Mutating a minibinder against a DUF1330 protein

The target was a DUF1330 domain-containing protein from Bacteroidota.

Target sequence: MIFITQLIYIVAGKESVFDEFERIAIPIIAKYNGQLMLRTRPGQVIEAHVEVPYEIHLISFESDTDFEAFKHDADRKAFLHLKDESVRSSLLIVGS

Starting binder sequence: GSSSSKMSRRAKRRFLREARRLFRRFRRRYSDDDDDDADGISFNVRIDEDDNEVIITYSADGGASSEAYEEIEYFLSELIKEYVRIAEEEQ

A model of the two together, with the target as the first chain:
């Protein structure tokens, strides 16, 4: 079992493009035995010592192999241009 | 060319170099242990260019001490701050 925290920073003004990519990509997680445990956009920020991400995910996969298979899914890869247009930077922290 | 303000490949590679320096510094702090220390911790940073993301992977086997877990938390905190700082500087 691996756990992934994803910090997502988007290009200003590209929120709808990002939403379209997410609509395609998120349902694919389950195809590879993954689970989206949390998806949130920070609203009220009490304290931050780094730039606040636009969106944060907590995801699990049963294995690194499943995670890699998810990333290479053909239907997901067909829409990576939407991620490329909308995402300024993304950091994934993978623990096991 | 893109008109996006994406984090550049150069900035991702700079972060990769800084992460590796921080990891070596972390390991040196434990290198004064007796020579039978299996550190039980693995750490990796990679760039996924296709997905426009940086991936930090860590694992601790069942032999890692509670002190080692505390050091991992501190180290990850420093890496996250450094990543975000580098990404912001490009804006």

All structures and changes in binding described here were predicted by calculation, and none was measured.

The first variant of the binder was p.Thr57Lys + p.Ala87Gln. Thr57, on strand 2, lay against target Val94, while Ala87, on helix 2, grazed target Arg88 and Ser89. The pair gave a predicted gain and became the reference. Lys57 added salt bridges to target Asp64 and Glu68, and Gln87 met target Tyr9 and Arg88 and hydrogen-bonded to Glu51 and Ser89. Either longer side chain could have helped by reaching new polar partners.

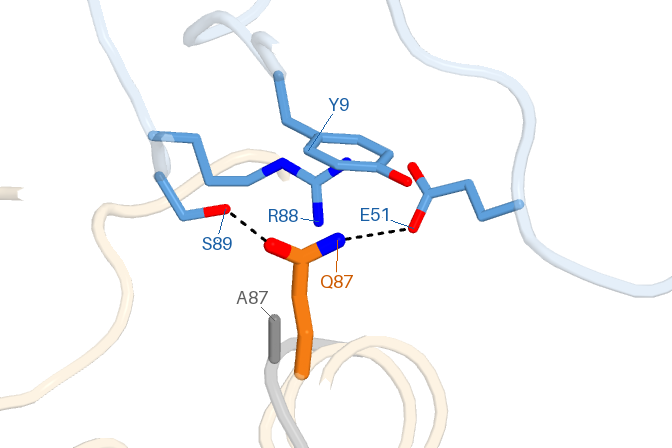
The p.Ala87Gln site, with the old side chain gray, the new one orange, and target Tyr9, Glu51, Arg88 and Ser89 blue. Only one of the repeated predictions is pictured each time, with dashes for its possible hydrogen bonds; the description keeps to bonds found in a majority of the models.

In p.Asp51Gly + p.Gln87Leu, that glutamine was replaced along with a loop aspartate that bridged to target Lys71, Arg76 and Lys83. The calculation strongly disfavored the variant. Gly51 made no lasting contact, and Leu87 kept its packing but could not form the hydrogen bonds. Both sites gave up polar interactions, which probably explained the loss.

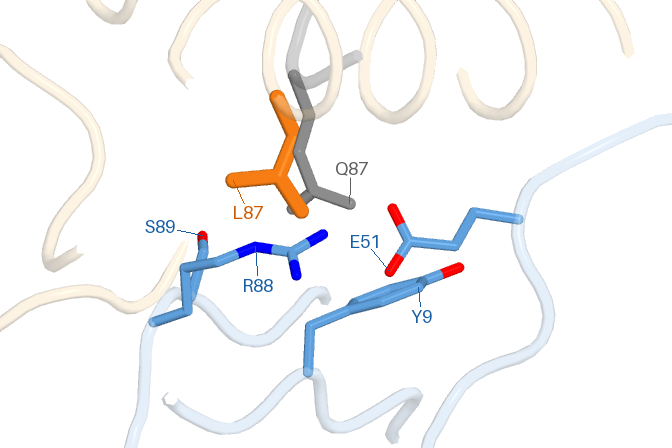
Mutation p.Gln87Leu beside target Tyr9, Glu51, Arg88 and Ser89.

Variant p.Lys6Glu + p.Glu88Leu changed a loop lysine paired with target Asp84 and a helix 2 glutamate close to target Glu51. A large predicted loss followed. Leu88 rested against target Glu51, but Glu6 lost the salt bridge. The charge reversal may have outweighed any relief of repulsion at position 88.

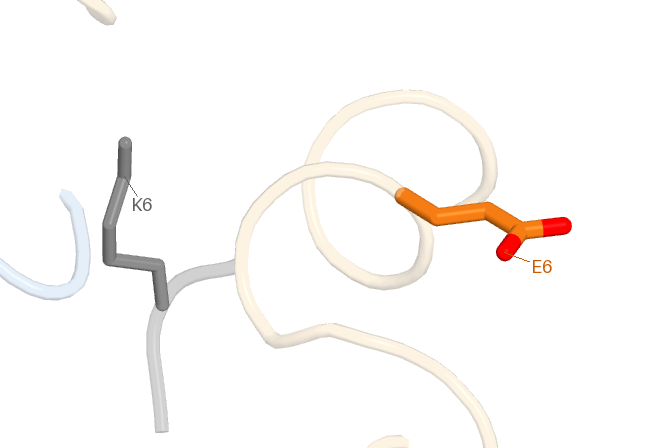
Mutation p.Lys6Glu, with the old binder overlaid on the new pose and no target residue nearby.

Next, p.Asp51Arg + p.Leu76Ile altered the aspartate facing the target's basic patch and a helix 2 leucine touching target Ile93. It was disfavored by the calculation. Ile76 preserved its contact, whereas Arg51 traded the salt bridges for contacts with target Lys71 and Leu80 and approached target Arg76. Positive charge probably suited this patch poorly.

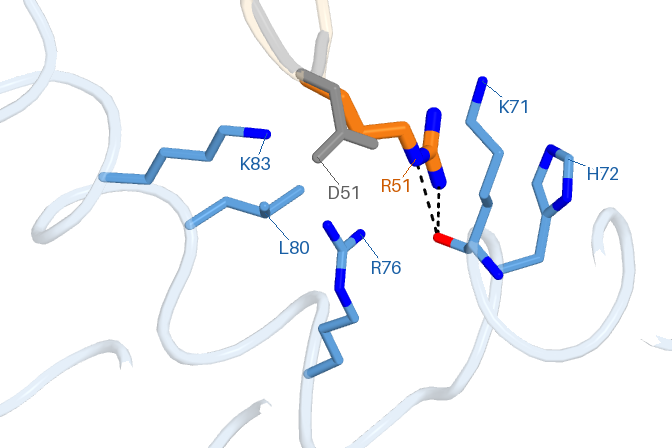
Mutation p.Asp51Arg among target Lys71, His72, Arg76, Leu80 and Lys83.

Before p.Lys57His + p.Tyr83Trp, Lys57 bridged to target Asp64 and Glu68, and Tyr83 on helix 2 hydrogen-bonded to target Ser89 and covered Leu91. The predicted loss was large. His57 retained only target Val94. Trp83 spread across target Tyr9, Ser89, Ser90 and Leu91 without the hydrogen bond, and binder Gln87 lost its bond to target Glu51. Missing charge or added bulk could have been responsible.

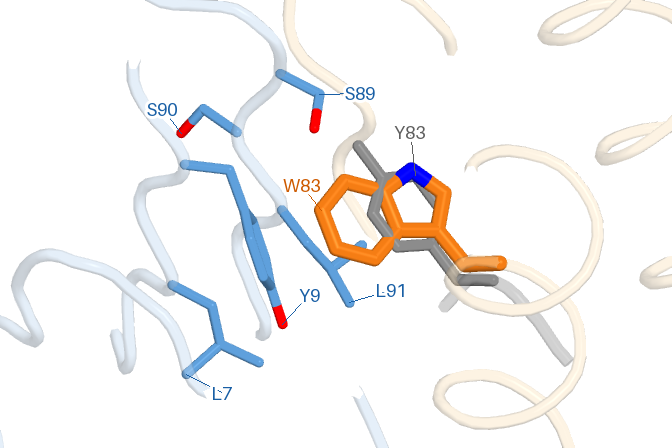
Mutation p.Tyr83Trp with target Leu7, Tyr9, Ser89, Ser90 and Leu91.

Variant p.Ile56Val + p.Tyr83His changed the same tyrosine and a strand 2 isoleucine that also touched target Leu91. It was strongly disfavored by the calculation. Val56 kept its backbone pairing and His83 bonded to target Ser89, but neither reached Leu91, and binder Met7 lost its contacts. The smaller side chains seemed to cover this hydrophobic spot less well.

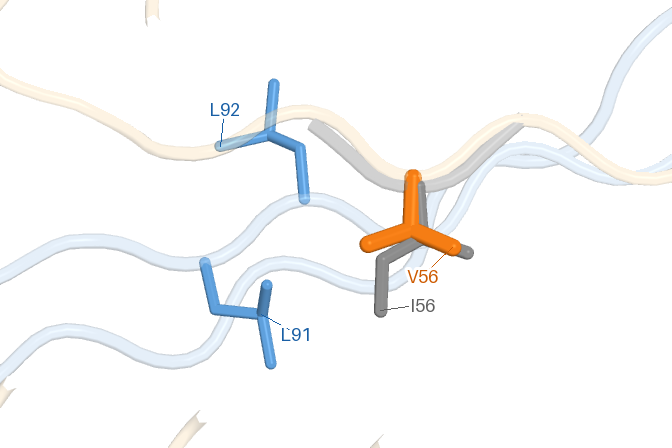
Mutation p.Ile56Val next to target Leu91 and Leu92.

With p.Ser4Arg + p.Arg46Gln, the mutations fell on a loop serine contacting target Ile10, Val11 and Ala12, and a strand 1 arginine paired with target Glu68. Predicted binding was about unchanged, and the reference stayed. Arg4 lay against target Val11 and Ala12, near Arg88, while Gln46 lost the salt bridge. That bridge may have been dispensable because binder Lys57 engaged the same glutamate.

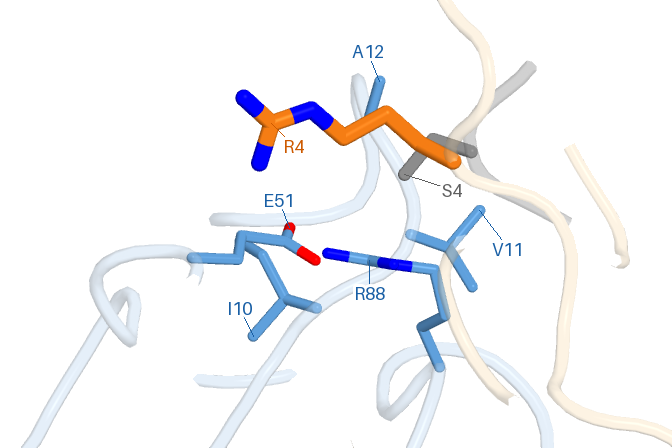
Mutation p.Ser4Arg with target Ile10, Val11, Ala12, Glu51 and Arg88.

Both mutations in p.Val54Asn + p.Lys57Met lay on strand 2, where Val54 touched target Leu91 and Lys57 reached target Asp64 and Glu68. The result was a predicted loss. Asn54 kept only its backbone bonds, and Met57 touched target Val94 without salt bridges, suggesting that length might not substitute for charge, although the effects were not separated.

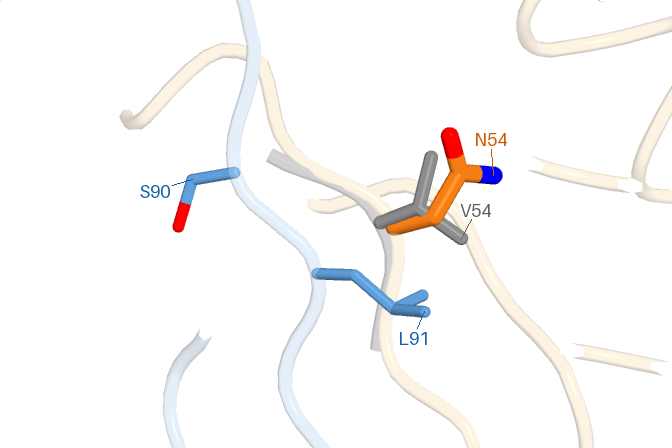
Mutation p.Val54Asn beside target Ser90 and Leu91.

Variant p.Met7His + p.Asn52Gln replaced a loop methionine contacting target Arg88 and Ser89, and a strand 2 asparagine bonded to the backbone of target Val87. A large loss was predicted. His7 came away, Gln52 bonded instead to target Asp84 and Ser90, and binder Lys6 lost its salt bridge. The binder's N-terminal loop had apparently loosened.

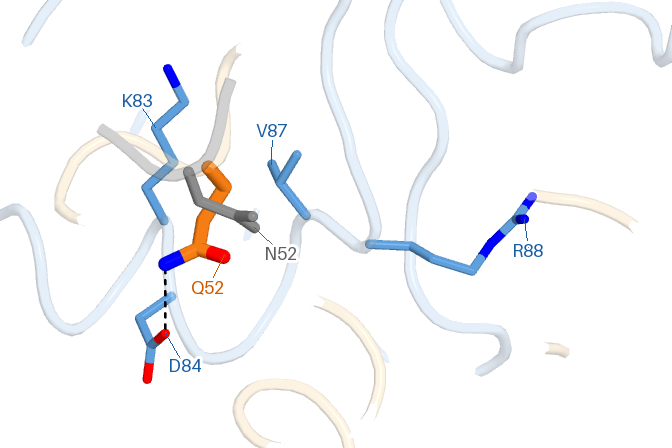
Mutation p.Asn52Gln near target Lys83, Asp84, Val87 and Arg88.

In p.Lys57Arg + p.Tyr69Arg, the lysine bridging to target Asp64 and Glu68 changed alongside a helix 2 tyrosine with no regular target partner. The calculation favored this variant, and it became the reference. Arg57 kept the lysine's partners, Arg69 stayed clear of the target, and binder Ser59 now touched target Ser96. These small differences did not clearly explain the gain.

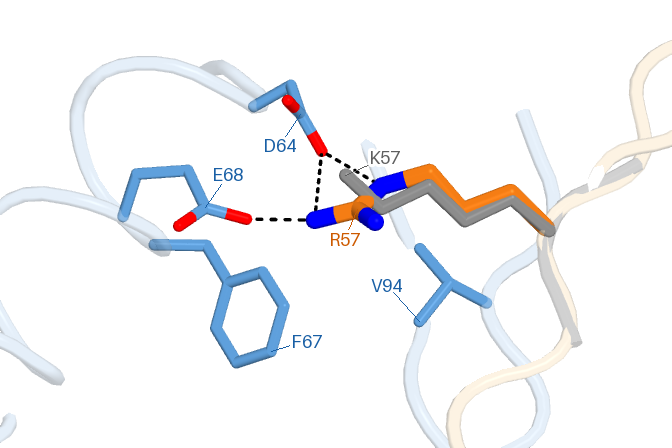
Mutation p.Lys57Arg with target Asp64, Phe67, Glu68 and Val94.

Variant p.Ser3Arg + p.Arg57Lys restored lysine opposite those acids and replaced a loop serine whose backbone bonded to target Arg88. The prediction hardly moved, and neither mutation was kept. Lys57 held the same salt bridges. Arg3 bonded to target Ile10 and Ala12 and paired with Glu51, benefits perhaps offset by nearby target Arg88.

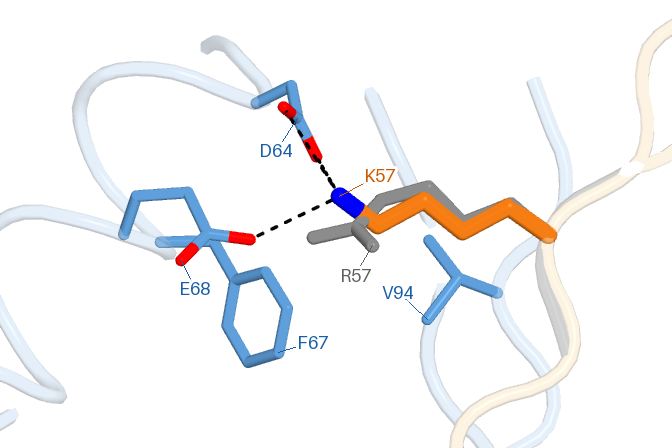
Mutation p.Arg57Lys facing target Asp64, Phe67, Glu68 and Val94.

Then p.Ser3Arg + p.Tyr83His combined that serine mutation with replacement of the tyrosine on target Ser89 and Leu91. The calculation strongly disfavored it. Arg3 again paired with target Glu51, while His83 touched target Leu91 without bonding to Ser89. Since Arg3 had just been tolerated, the smaller, more polar ring at 83 was the likelier cause.

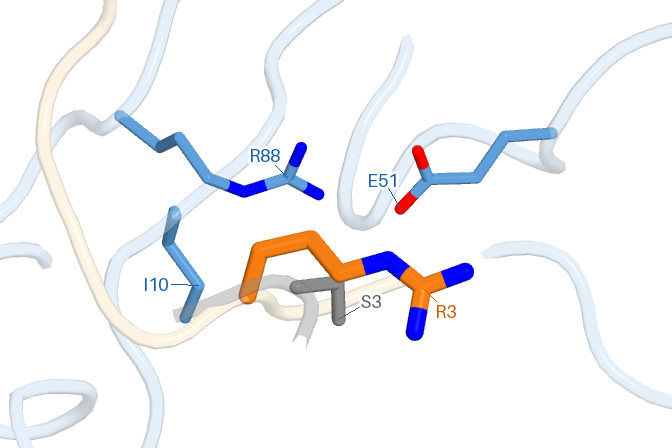
Mutation p.Ser3Arg near target Ile10, Glu51 and Arg88.

In p.Tyr30Ile + p.Arg57Lys, a helix 1 tyrosine outside the interface changed together with the arginine facing target Asp64 and Glu68. Predicted binding stayed level, so the reference stood. Ile30 remained out of contact and Lys57 preserved the salt bridges, suggesting that either basic residue served at 57.

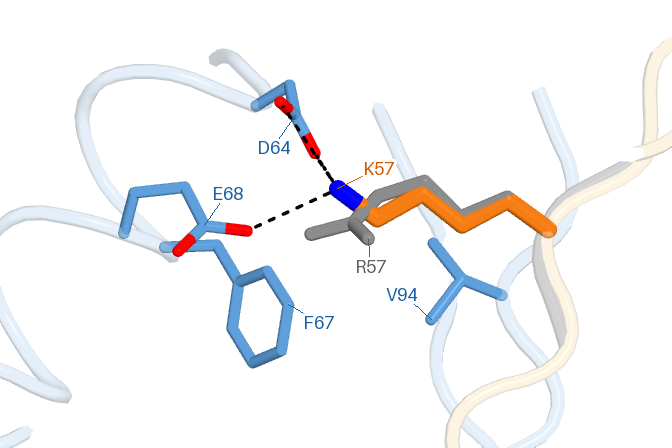
Mutation p.Arg57Lys beside target Asp64, Phe67, Glu68 and Val94.

Variant p.Asp50Glu + p.Arg57Lys repeated that exchange and lengthened a loop aspartate that only brushed target Lys77 and Leu80. It was neutral in the calculation and was not carried forward. Lys57 kept its bridges, and Glu50 paired with target Lys77 and leaned on Leu80. The new salt bridge may have been worth little because water competes for charged groups.

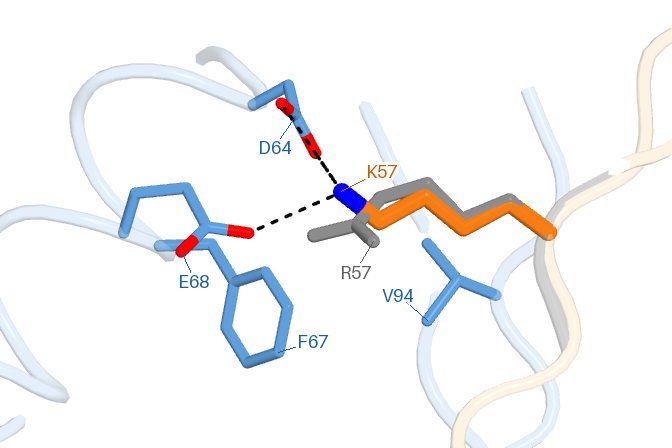
Target Asp64, Phe67, Glu68 and Val94 around p.Arg57Lys.

On helix 2, p.Tyr83Met + p.Glu88Met replaced the tyrosine on target Ser89 and Leu91 and the glutamate near target Glu51. This brought a large predicted loss. Met83 kept only target Leu91, Met88 scarcely reached target Glu51, and the N-terminal loop shed contacts. A flexible chain may have been a poor substitute for the ring, though Met88 could also have contributed.

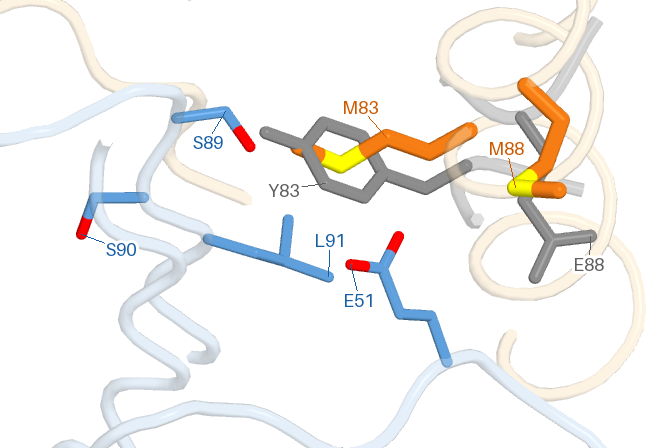
Mutations p.Tyr83Met + p.Glu88Met with target Glu51, Ser89, Ser90 and Leu91.

Variant p.Tyr58Phe + p.Tyr83Phe removed hydroxyls from Tyr58, which lay on strand 2 along target Ile93 to Ser96, and from Tyr83, which bonded to target Ser89. No appreciable change was predicted, and the reference remained. Phe58 kept only backbone bonding to target Val94, while Phe83 covered target Ser89 and Leu91. At 83, the six-membered ring seemed to matter more than the hydrogen bond.

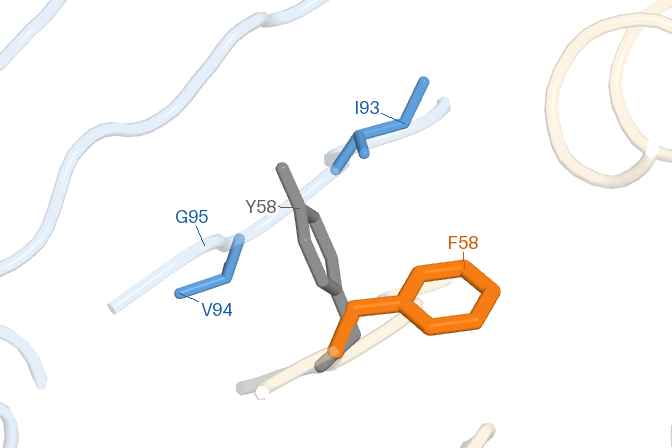
Mutation p.Tyr58Phe along target Ile93, Val94 and Gly95.

In p.Asp48Tyr + p.Glu88Arg, the old residues were a strand 1 aspartate paired with target Lys71 and the glutamate beside target Glu51. The variant was heavily disfavored by the calculation. Arg88 formed a salt bridge with target Glu51, but Tyr48 found no partner, and binder Arg46 and Asp51 lost their bridges to target Glu68 and Lys71, respectively. Disruption of that network plausibly outweighed the new pair.

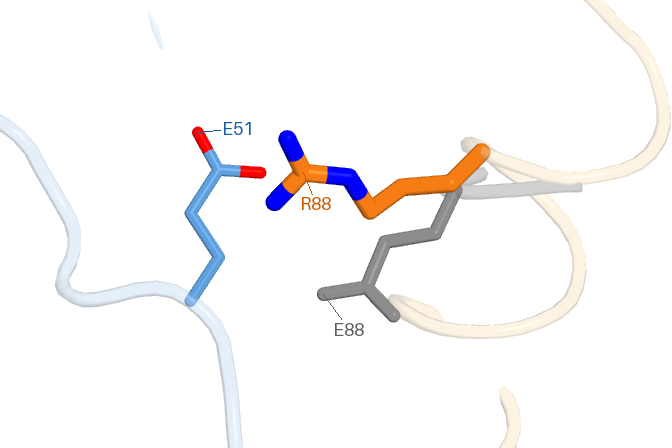
Mutation p.Glu88Arg opposite target Glu51.

Variant p.Ser3Arg + p.Glu71Asp changed the serine bonded to target Arg88 and a helix 2 glutamate outside the interface. Predicted binding was much the same, and the pair was not retained. Neither new residue held a target contact, which suggested that the interactions seen earlier for Arg3 were loose and contributed little.

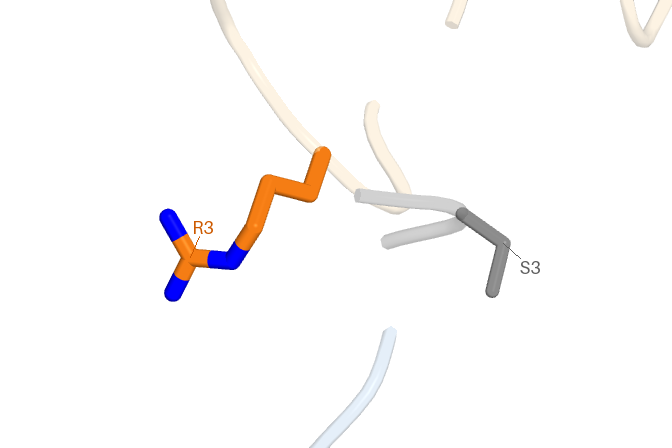
Mutation p.Ser3Arg, with the old binder overlaid on the new pose and no target residue nearby.

On strand 2, p.Val54Glu + p.Tyr58Arg replaced side chains lying against target Leu91 and target Ile93 to Gly95, respectively. The calculation showed no clear preference, leaving the reference in place. Both new residues lost that packing, but Glu54 kept backbone bonds to target Ser90 and Leu92, and Arg58 to target Val94. These positions apparently worked mainly through their backbones.

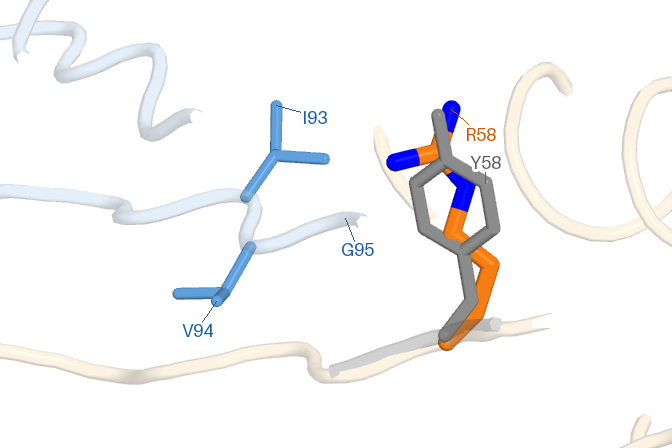
Mutation p.Tyr58Arg beside target Ile93, Val94 and Gly95.

The best design overall carried p.Thr57Arg + p.Tyr69Arg + p.Ala87Gln. It showed a large predicted gain over the start, and its interface was modelled with confidence.

Final binder sequence: GSSSSKMSRRAKRRFLREARRLFRRFRRRYSDDDDDDADGISFNVRIDEDDNEVIIRYSADGGASSEAREEIEYFLSELIKEYVRIQEEEQ

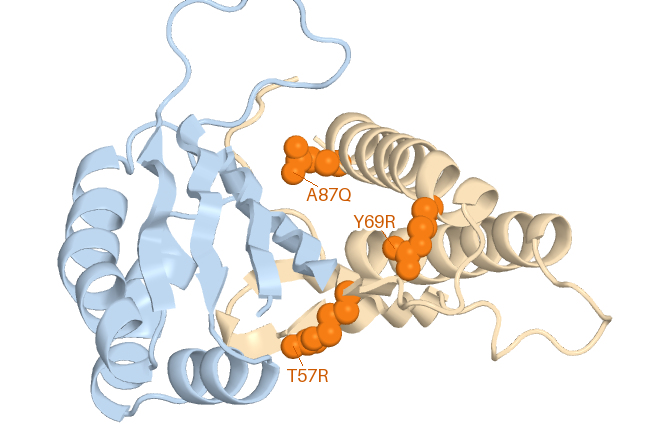
The final complex, with the target pale blue, the binder pale orange and side chains differing from the start as orange spheres.

The predictions favored a binder whose strand 2 paired, through the backbones of residues 54, 56 and 58, with the target strand from Ser90 to Ser96. Around that pairing they favored complementary charges: lysine or arginine at 57 for target Asp64 and Glu68, aspartates at 48 and 51 for the patch of target Lys71, Arg76 and Lys83, and lysine at 6 for target Asp84. Tyrosine or phenylalanine at 83, with isoleucine at 56, covered target Leu91, and glutamine at 87 supplied hydrogen bonds to target Glu51 and Ser89. Because mutations came in pairs, these assignments remained inferences, and no contact established a role for binder Arg69.

The calculation disfavored variants that removed or reversed those charges, put histidine, methionine or tryptophan at 83, or replaced binder Met7 and Asn52 together. Every variant replacing binder Glu88 also fared poorly, despite removing an apparent repulsion. Extra salt bridges from loop positions 3 and 50 brought no evident predicted gain, so preserving the central charge network and the aromatic ring at 83 appeared more valuable than adding peripheral contacts.